The target was the phosphocarrier protein HPr.

Target sequence: MTEKTVEIKNKTGLHARPAALFVQAASKFSSQIWVEKENKKVNAKSIMGIMSLGVAQGNTVKLIADGSDEQEAIKALVDLIDSKFGEE

Starting nanobody, numbered sequentially along the chain: EVQLVESGGGLVQPGGSLTLSCAASGFTVSDYEMAWYRQAPGKKRELVAGINIAGIIFYMDSVKGRFTISRDNAKNSVYLQMNSLRAEDTAVYYCATLRWRGGEDYHVWGQGTLVTVSS

Folding the sequences together gives this model.
């Protein structure tokens, strides 16, 4: 199991297109993946789950992956977040 | 107009089975994440099962092995097969999807169908 805390820096946060891109990227991995904000943890492969977190610019989330490709999954998702989902 | 219409709810004994149906109109179910939620009296609405746009299926822990979500693209419908029902499964069940309009996202909910598991 691999965990990583990351700040969301893009203007729209994890909404609409960024949320869709995030879920699409997470879905490529066989690991179970969750996103946790405050006291709420949701499946990273569910766009309705991701949207329910209400993640905005400047919010911090914990990425949690558990499986054979867990390290690759975390790296890919962190890289996507750091690229700001192409919003600049 | 986008609509979701649930059906198949009813009264069932513990250990019994029900199949819920969700007929979608105004969009193609395979292009969106489709999910079943439920809301028991006095509780918040919770995610039960879903199929994301990539076809990945997910369930809440308490229903794994008992519930099966499926999709019939020809009928533009989503189903929830519920087996080994328990009293705690009693709730109003909602079909849901998430859509985008004008750069904003919003949930689309059906009217709900009541499932009562009782002796």
């Amino acid at each position: 199991m691999t965990e990583k805390t990351v700040e969301i820096k893009n203007k729209t946060g994890l909404h609409a297109r960024p949320a869709a891109l995030f879920v699409q990227a997470a879905s490529k991995f066989s690991s179970q993946i969750w996103v946790e904000k405050e006291n709420k943890k949701v499946n990273a492969k569910s766009i309705m789950g991701i949207m329910s977190l209400g993640v905005a610019q400047g919010n911090t989330v914990k990425l949690i992956a558990d499986g054979s490709d867990e390290q690759e999954a975390i790296k890919a998702l962190v890289d996507l977040i750091d690229s700001k989902f192409g919003e600049e | 107009e986008v609509q979701l219409v649930e059906s198949g709810g009813g009264l069932v004994q513990p250990g019994g089975s029900l199949t819920l149906s969700c007929a979608a109109s105004g969009f193609t179910v395979s292009d969106y994440e489709m999910a079943w939620y439920r809301q028991a009296p006095g509780k918040k609405r919770e995610l039960v099962a879903g199929i994301n746009i990539a076809g990945i299926i997910f369930y809440m822990d308490s229903v794994k092995g008992r519930f099966t979500i499926s999709r019939d693209n020809a009928k533009n419908s989503v189903y929830l097969q519920m087996n080994s029902l328990r009293a705690e499964d009693t709730a109003v069940y909602y079909c849901a999807t998430l859509r985008w309009r004008g750069g904003e996202d919003y949930h689309v909910w059906g009217q709900g169908t009541l499932v009562t598991v009782s002796s």

The structures, and the binding outcomes judged from their interfaces, were computed rather than measured.

## Variant 1

The starting binder received E33Q, A54Y and L98F. E33 had hydrogen-bonded to target S46 and the backbone of I47 and M48, A54 had grazed target S27, and L98 had rested on target I47 and M48. Predicted affinity stood far below that of the start. No reliable pose emerged, perhaps because glutamine accepts backbone hydrogen bonds less well than a carboxylate.

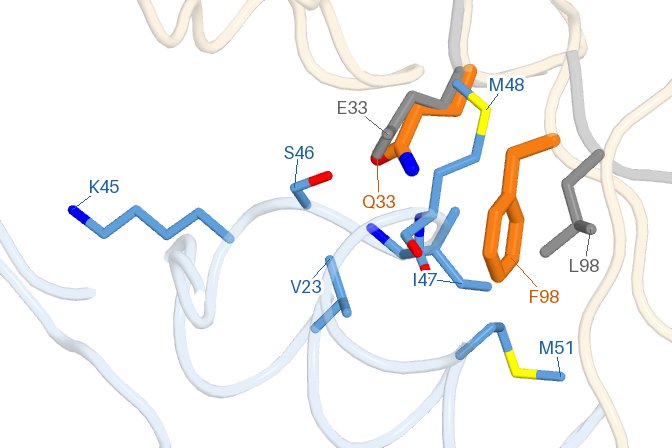
E33Q and L98F overlaid on the earlier pose near target S46, I47 and M48, with old side chains gray, new ones orange and target residues blue. The close-ups each come from a single predicted structure, whose polar contacts are dashed; the description keeps to bonds found in a majority of the models.

## Variant 2

The starting binder next received A54Y in CDR2, with W100Y and H107F in CDR3. A54 had grazed target S27, while W100 and H107 had lain against target A16 and M48, respectively. Predicted affinity improved greatly, and this became the running best.

Y54 now covered target Q24 and S27, F107 kept the contact with target M48, and Y100 only brushed target A16, whose backbone gained a hydrogen bond from binder D105. The added ring at 54 and a less polar partner for methionine plausibly helped, though no replacement was isolated.

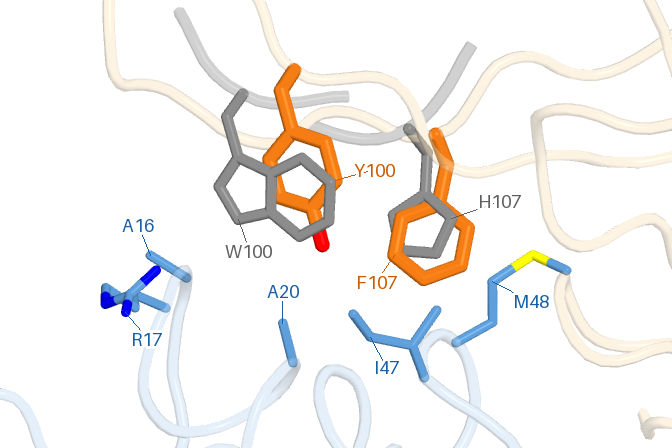
W100Y and H107F near target A16, I47 and M48.

## Variant 3

E33F, A35V and A96M changed the binder's hydrogen-bonding glutamate and two alanines touching target M48, A96 only faintly. With these swapped in, the binder was predicted to be much weaker. Its placement was uncertain. Phenylalanine cannot supply the glutamate's hydrogen bonds, and the extra bulk may have crowded target M48.

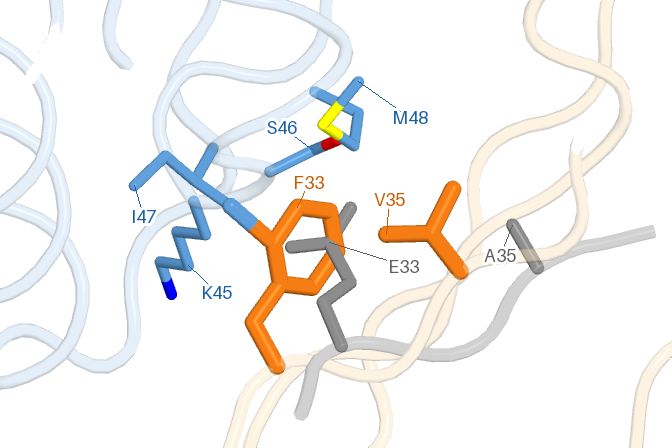
E33F and A35V near target S46, I47 and M48.

## Variant 4

I56T, F58Q and A96V came together. Binder I56 had contacted target S27 and K45, F58 had lain on target N43 and S46, and A96 had skimmed target M48. The bottom line was far poorer predicted binding. No dependable complex formed, possibly because CDR2 had given up two nonpolar surfaces.

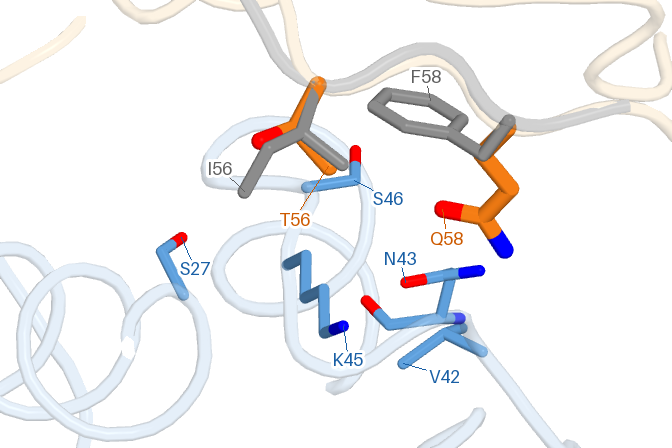
F58Q and I56T overlaid on the earlier pose near target S27, N43, K45 and S46.

## Variant 5

The binder received D31N, Y54A and I56L. D31 had no stable contact, whereas Y54 and I56 together had covered target Q24, S27 and K45. Computed affinity fell well below that of the running best. The pose was unresolved, with loss of the tyrosine ring one plausible cause.

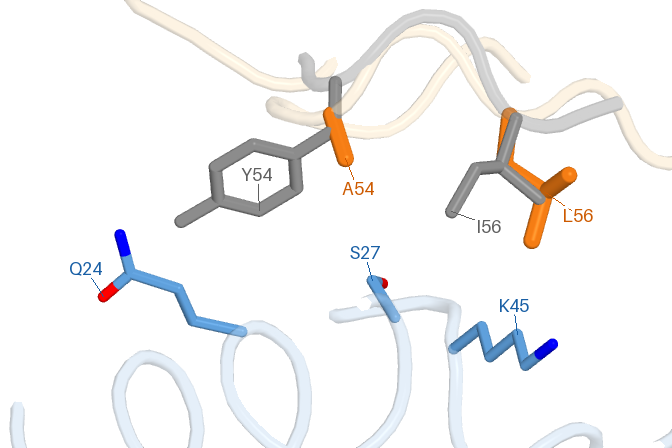
I56L and Y54A near target Q24, S27 and K45.

## Variant 6

I56L and L98I exchanged isomers at binder positions that had touched target S27 and K45, and target I47 and M48, respectively. Predicted affinity was severely compromised. L56 kept only a faint contact with target K45, and I98 shifted to target M48 and M51. Since size and hydrophobicity hardly changed, branching probably mattered at one or both positions.

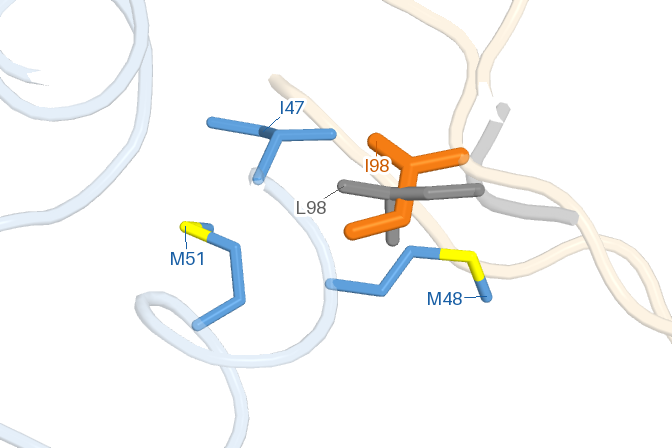
L98I near target I47, M48 and M51.

## Variant 7

E33D shortened the binder side chain bonded to target S46, I47 and M48, and Y100F removed a hydroxyl from a residue grazing target A16. The binder ended up much weaker in the prediction. It had no trustworthy pose. Aspartate kept the charge but may have been too short to reach the target backbone.

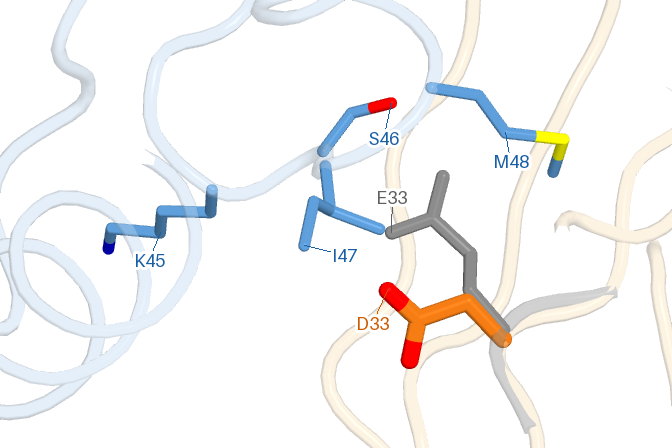
E33D overlaid on the earlier pose near target S46, I47 and M48.

## Variant 8

The replacements were N52E and F107G. Binder N52 had hydrogen-bonded to target S27 and the K45 backbone, and F107 had leaned on target M48. Modelled binding came out far poorer. The complex could not be placed reliably. Glutamate lacks asparagine's hydrogen-bond donor and glycine offers no side chain for packing, so either could have been responsible.

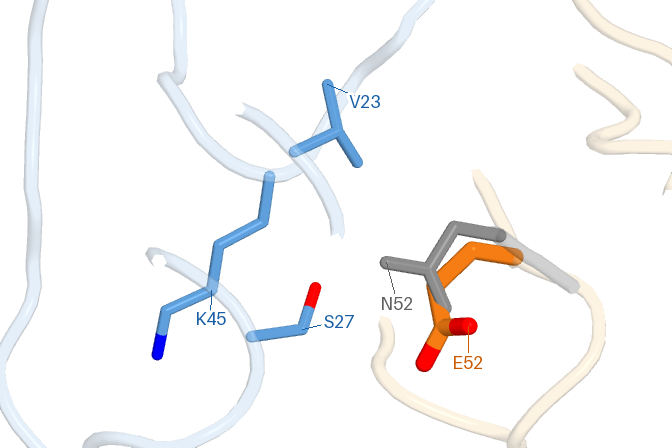
N52E overlaid on the earlier pose near target V23, S27 and K45.

## Variant 9

Y54A, Y100G and F107H changed three binder aromatics. Y54 had met target Q24 and S27, Y100 had brushed target A16, and F107 had met target M48. Expected affinity stood far beneath that of the running best. No convincing pose remained, consistent with a role for Y54, F107 or both.

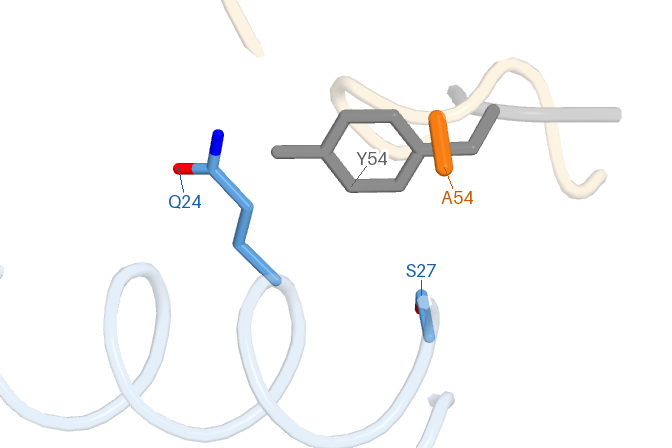
Y54A near target Q24 and S27.

## Variant 10

F58V shrank the binder residue lying on target N43 and S46, while L98F enlarged the one on target I47 and M48. Computed affinity was heavily compromised. The arrangement was uncertain, but valine may have left a gap, or phenylalanine may have overfilled the leucine's space.

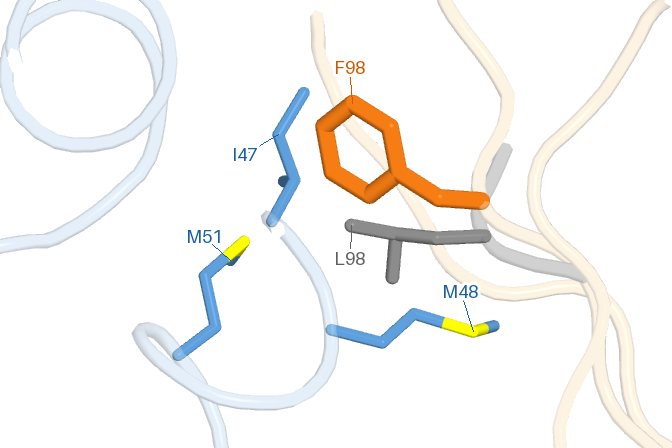
L98F near target I47, M48 and M51.

## Variant 11

The binder received Y54Q, T97F and D105P. Y54 had covered target Q24 and S27, T97 had skimmed target M48, and D105 had touched target M51 and bonded to the A16 backbone. These swaps gave a much weaker predicted binder. No clear pose emerged. Proline might have distorted CDR3, compounding the loss of the ring at 54.

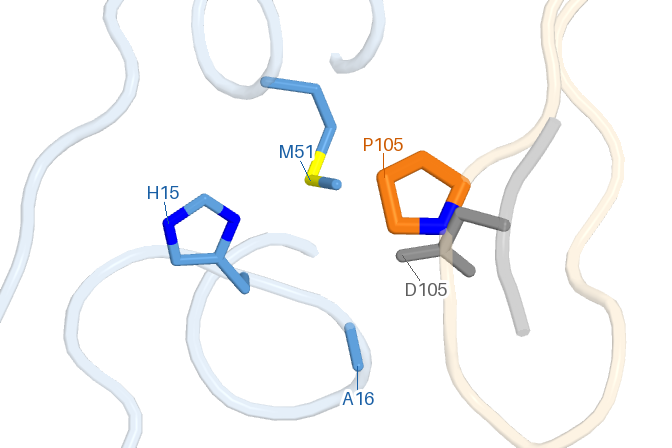
D105P overlaid on the earlier pose near target H15, A16 and M51.

## Variant 12

Y54A removed the binder ring on target Q24 and S27, and D105N neutralized the residue beside target A16 and M51. The upshot was far poorer computed binding. New contacts could not be assigned. Every variant carrying Y54A had fared badly, which pointed toward the ring without clearing D105N.

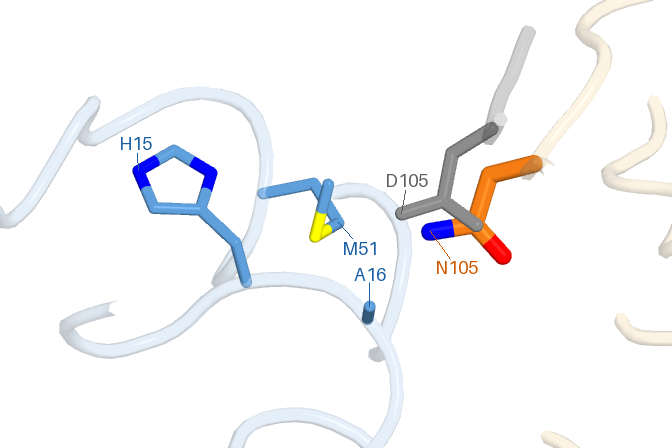
D105N overlaid on the earlier pose near target H15, A16 and M51.

## Variant 13

Y54E and A96S altered binder residues that had rested on target Q24 and S27 and grazed target M48, respectively. Predicted affinity dropped far below that of the running best.

S96 still grazed target M48, but E54 found no lasting partner. Binder I56 also lost target S27 and K45, and D105 lost its bond to target A16. The tyrosine may therefore have helped seat other parts of the interface.

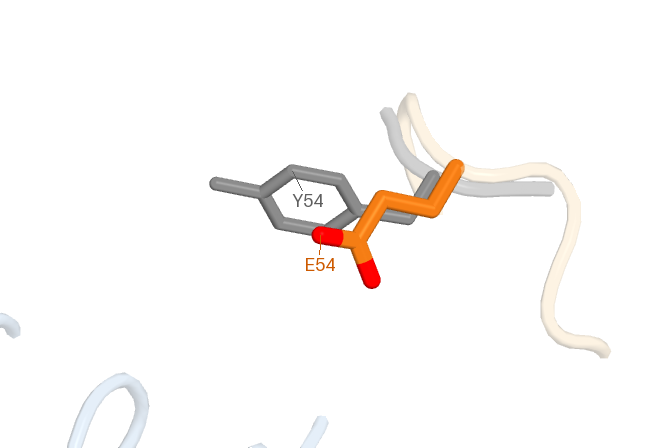
Y54E with the old binder overlaid on the new pose and no target residue near enough to draw.

## Variant 14

A35Y and A96V enlarged two binder alanines beside target M48, while F58D replaced the ring on target N43 and S46. Modelled affinity was badly compromised. No pose was dependable, and both crowding near the methionine and lost aromatic packing were plausible causes.

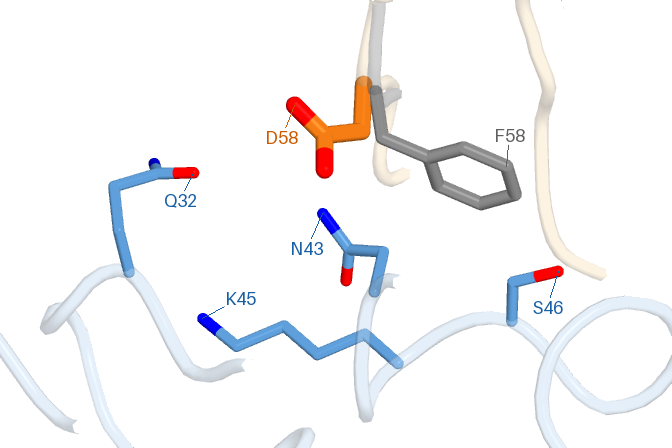
F58D overlaid on the earlier pose near target Q32, N43, K45 and S46.

## Variant 15

R99M and Y100A changed neighbours in the binder's CDR3. R99 had no persistent contact, and Y100 had only brushed target A16. With both swapped in, the binder was predicted to be stronger, and it became the running best.

Neither new residue touched the target steadily, and binder D105 lost its hydrogen bond to target A16. The contacts did not explain the gain, but suggested that this bond and the ring at 100 were dispensable.

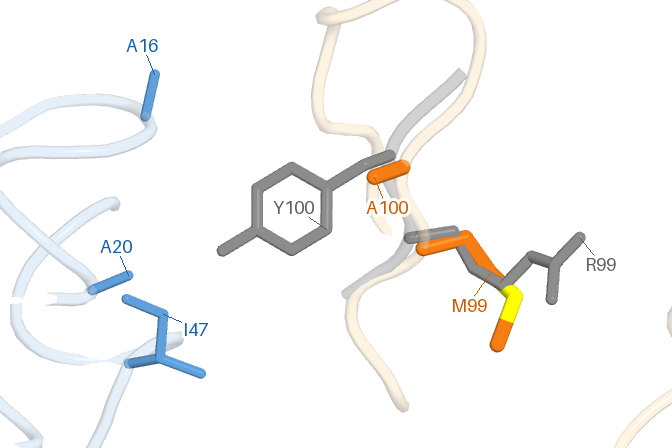
Y100A and R99M with target A16, A20 and I47.

## Variant 16

The new running best received F58N, T97L and D105S. F58 had lain on target N43 and S46, T97 had skimmed target M48, and D105 had met target M51. The result was much poorer predicted binding. The pose was unresolved, as with every earlier replacement of F58, hinting that its ring mattered.

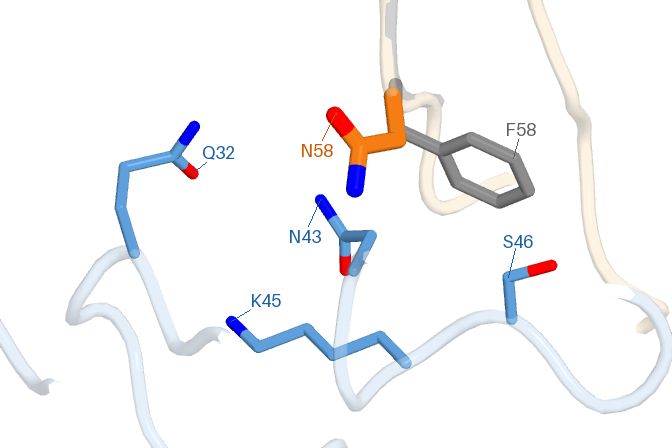
F58N overlaid on the earlier pose near target Q32, N43, K45 and S46.

## Variant 17

The replacements were I56L, A100E and F107H. Binder I56 had contacted target S27 and K45, A100 had no steady partner, and F107 had touched target M48. Expected affinity stood far below that of the running best.

L56 kept target S27 but lost K45, E100 made no stable contact, and H107 still met target M48. Leucine again seemed to fit less well than isoleucine, though the added charge or more polar ring could also have contributed.

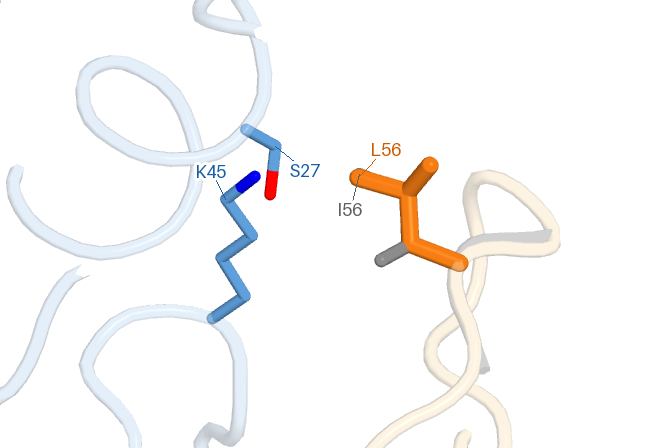
I56L near target S27 and K45.

## The overall best design

Variant 15 was the overall best, with a confidently modelled interface and far better predicted binding than the start. It carried A54Y, R99M, W100A and H107F.

Final sequence: EVQLVESGGGLVQPGGSLTLSCAASGFTVSDYEMAWYRQAPGKKRELVAGINIYGIIFYMDSVKGRFTISRDNAKNSVYLQMNSLRAEDTAVYYCATLMARGGEDYFVWGQGTLVTVSS

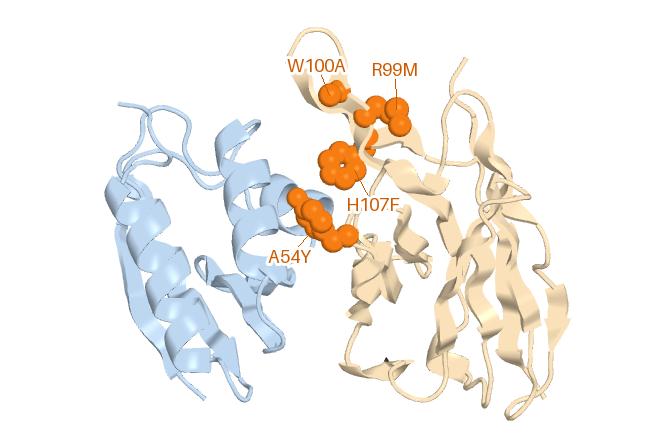
The final complex, with the target pale blue, the binder pale orange and side chains differing from the start as orange spheres.

## What HPr wanted from a binder

Replacements always came in groups, so preferences at single positions remained inferences. The predictions favored keeping two polar anchors on the binder: E33, long enough to reach target S46 and the I47 and M48 backbone, and N52, bonded to target S27 and the K45 backbone.

Around these, they favored aromatic Y54 on the target's helical Q24 and S27, beta-branched I56 on target S27 and K45, and aromatic F58 on target N43 and S46. The target's hydrophobic I47 and M48 suited binder L98, with binder F107 and framework Y37 also meeting that methionine. Binder D105 lay against target M51, while position 100 needed no large side chain.

The predictions disfavored variants that altered either anchor, removed the binder's rings at 54 or 58, changed the branching at 56 or 98, or added bulk at 35, 96 or 97 beside target M48.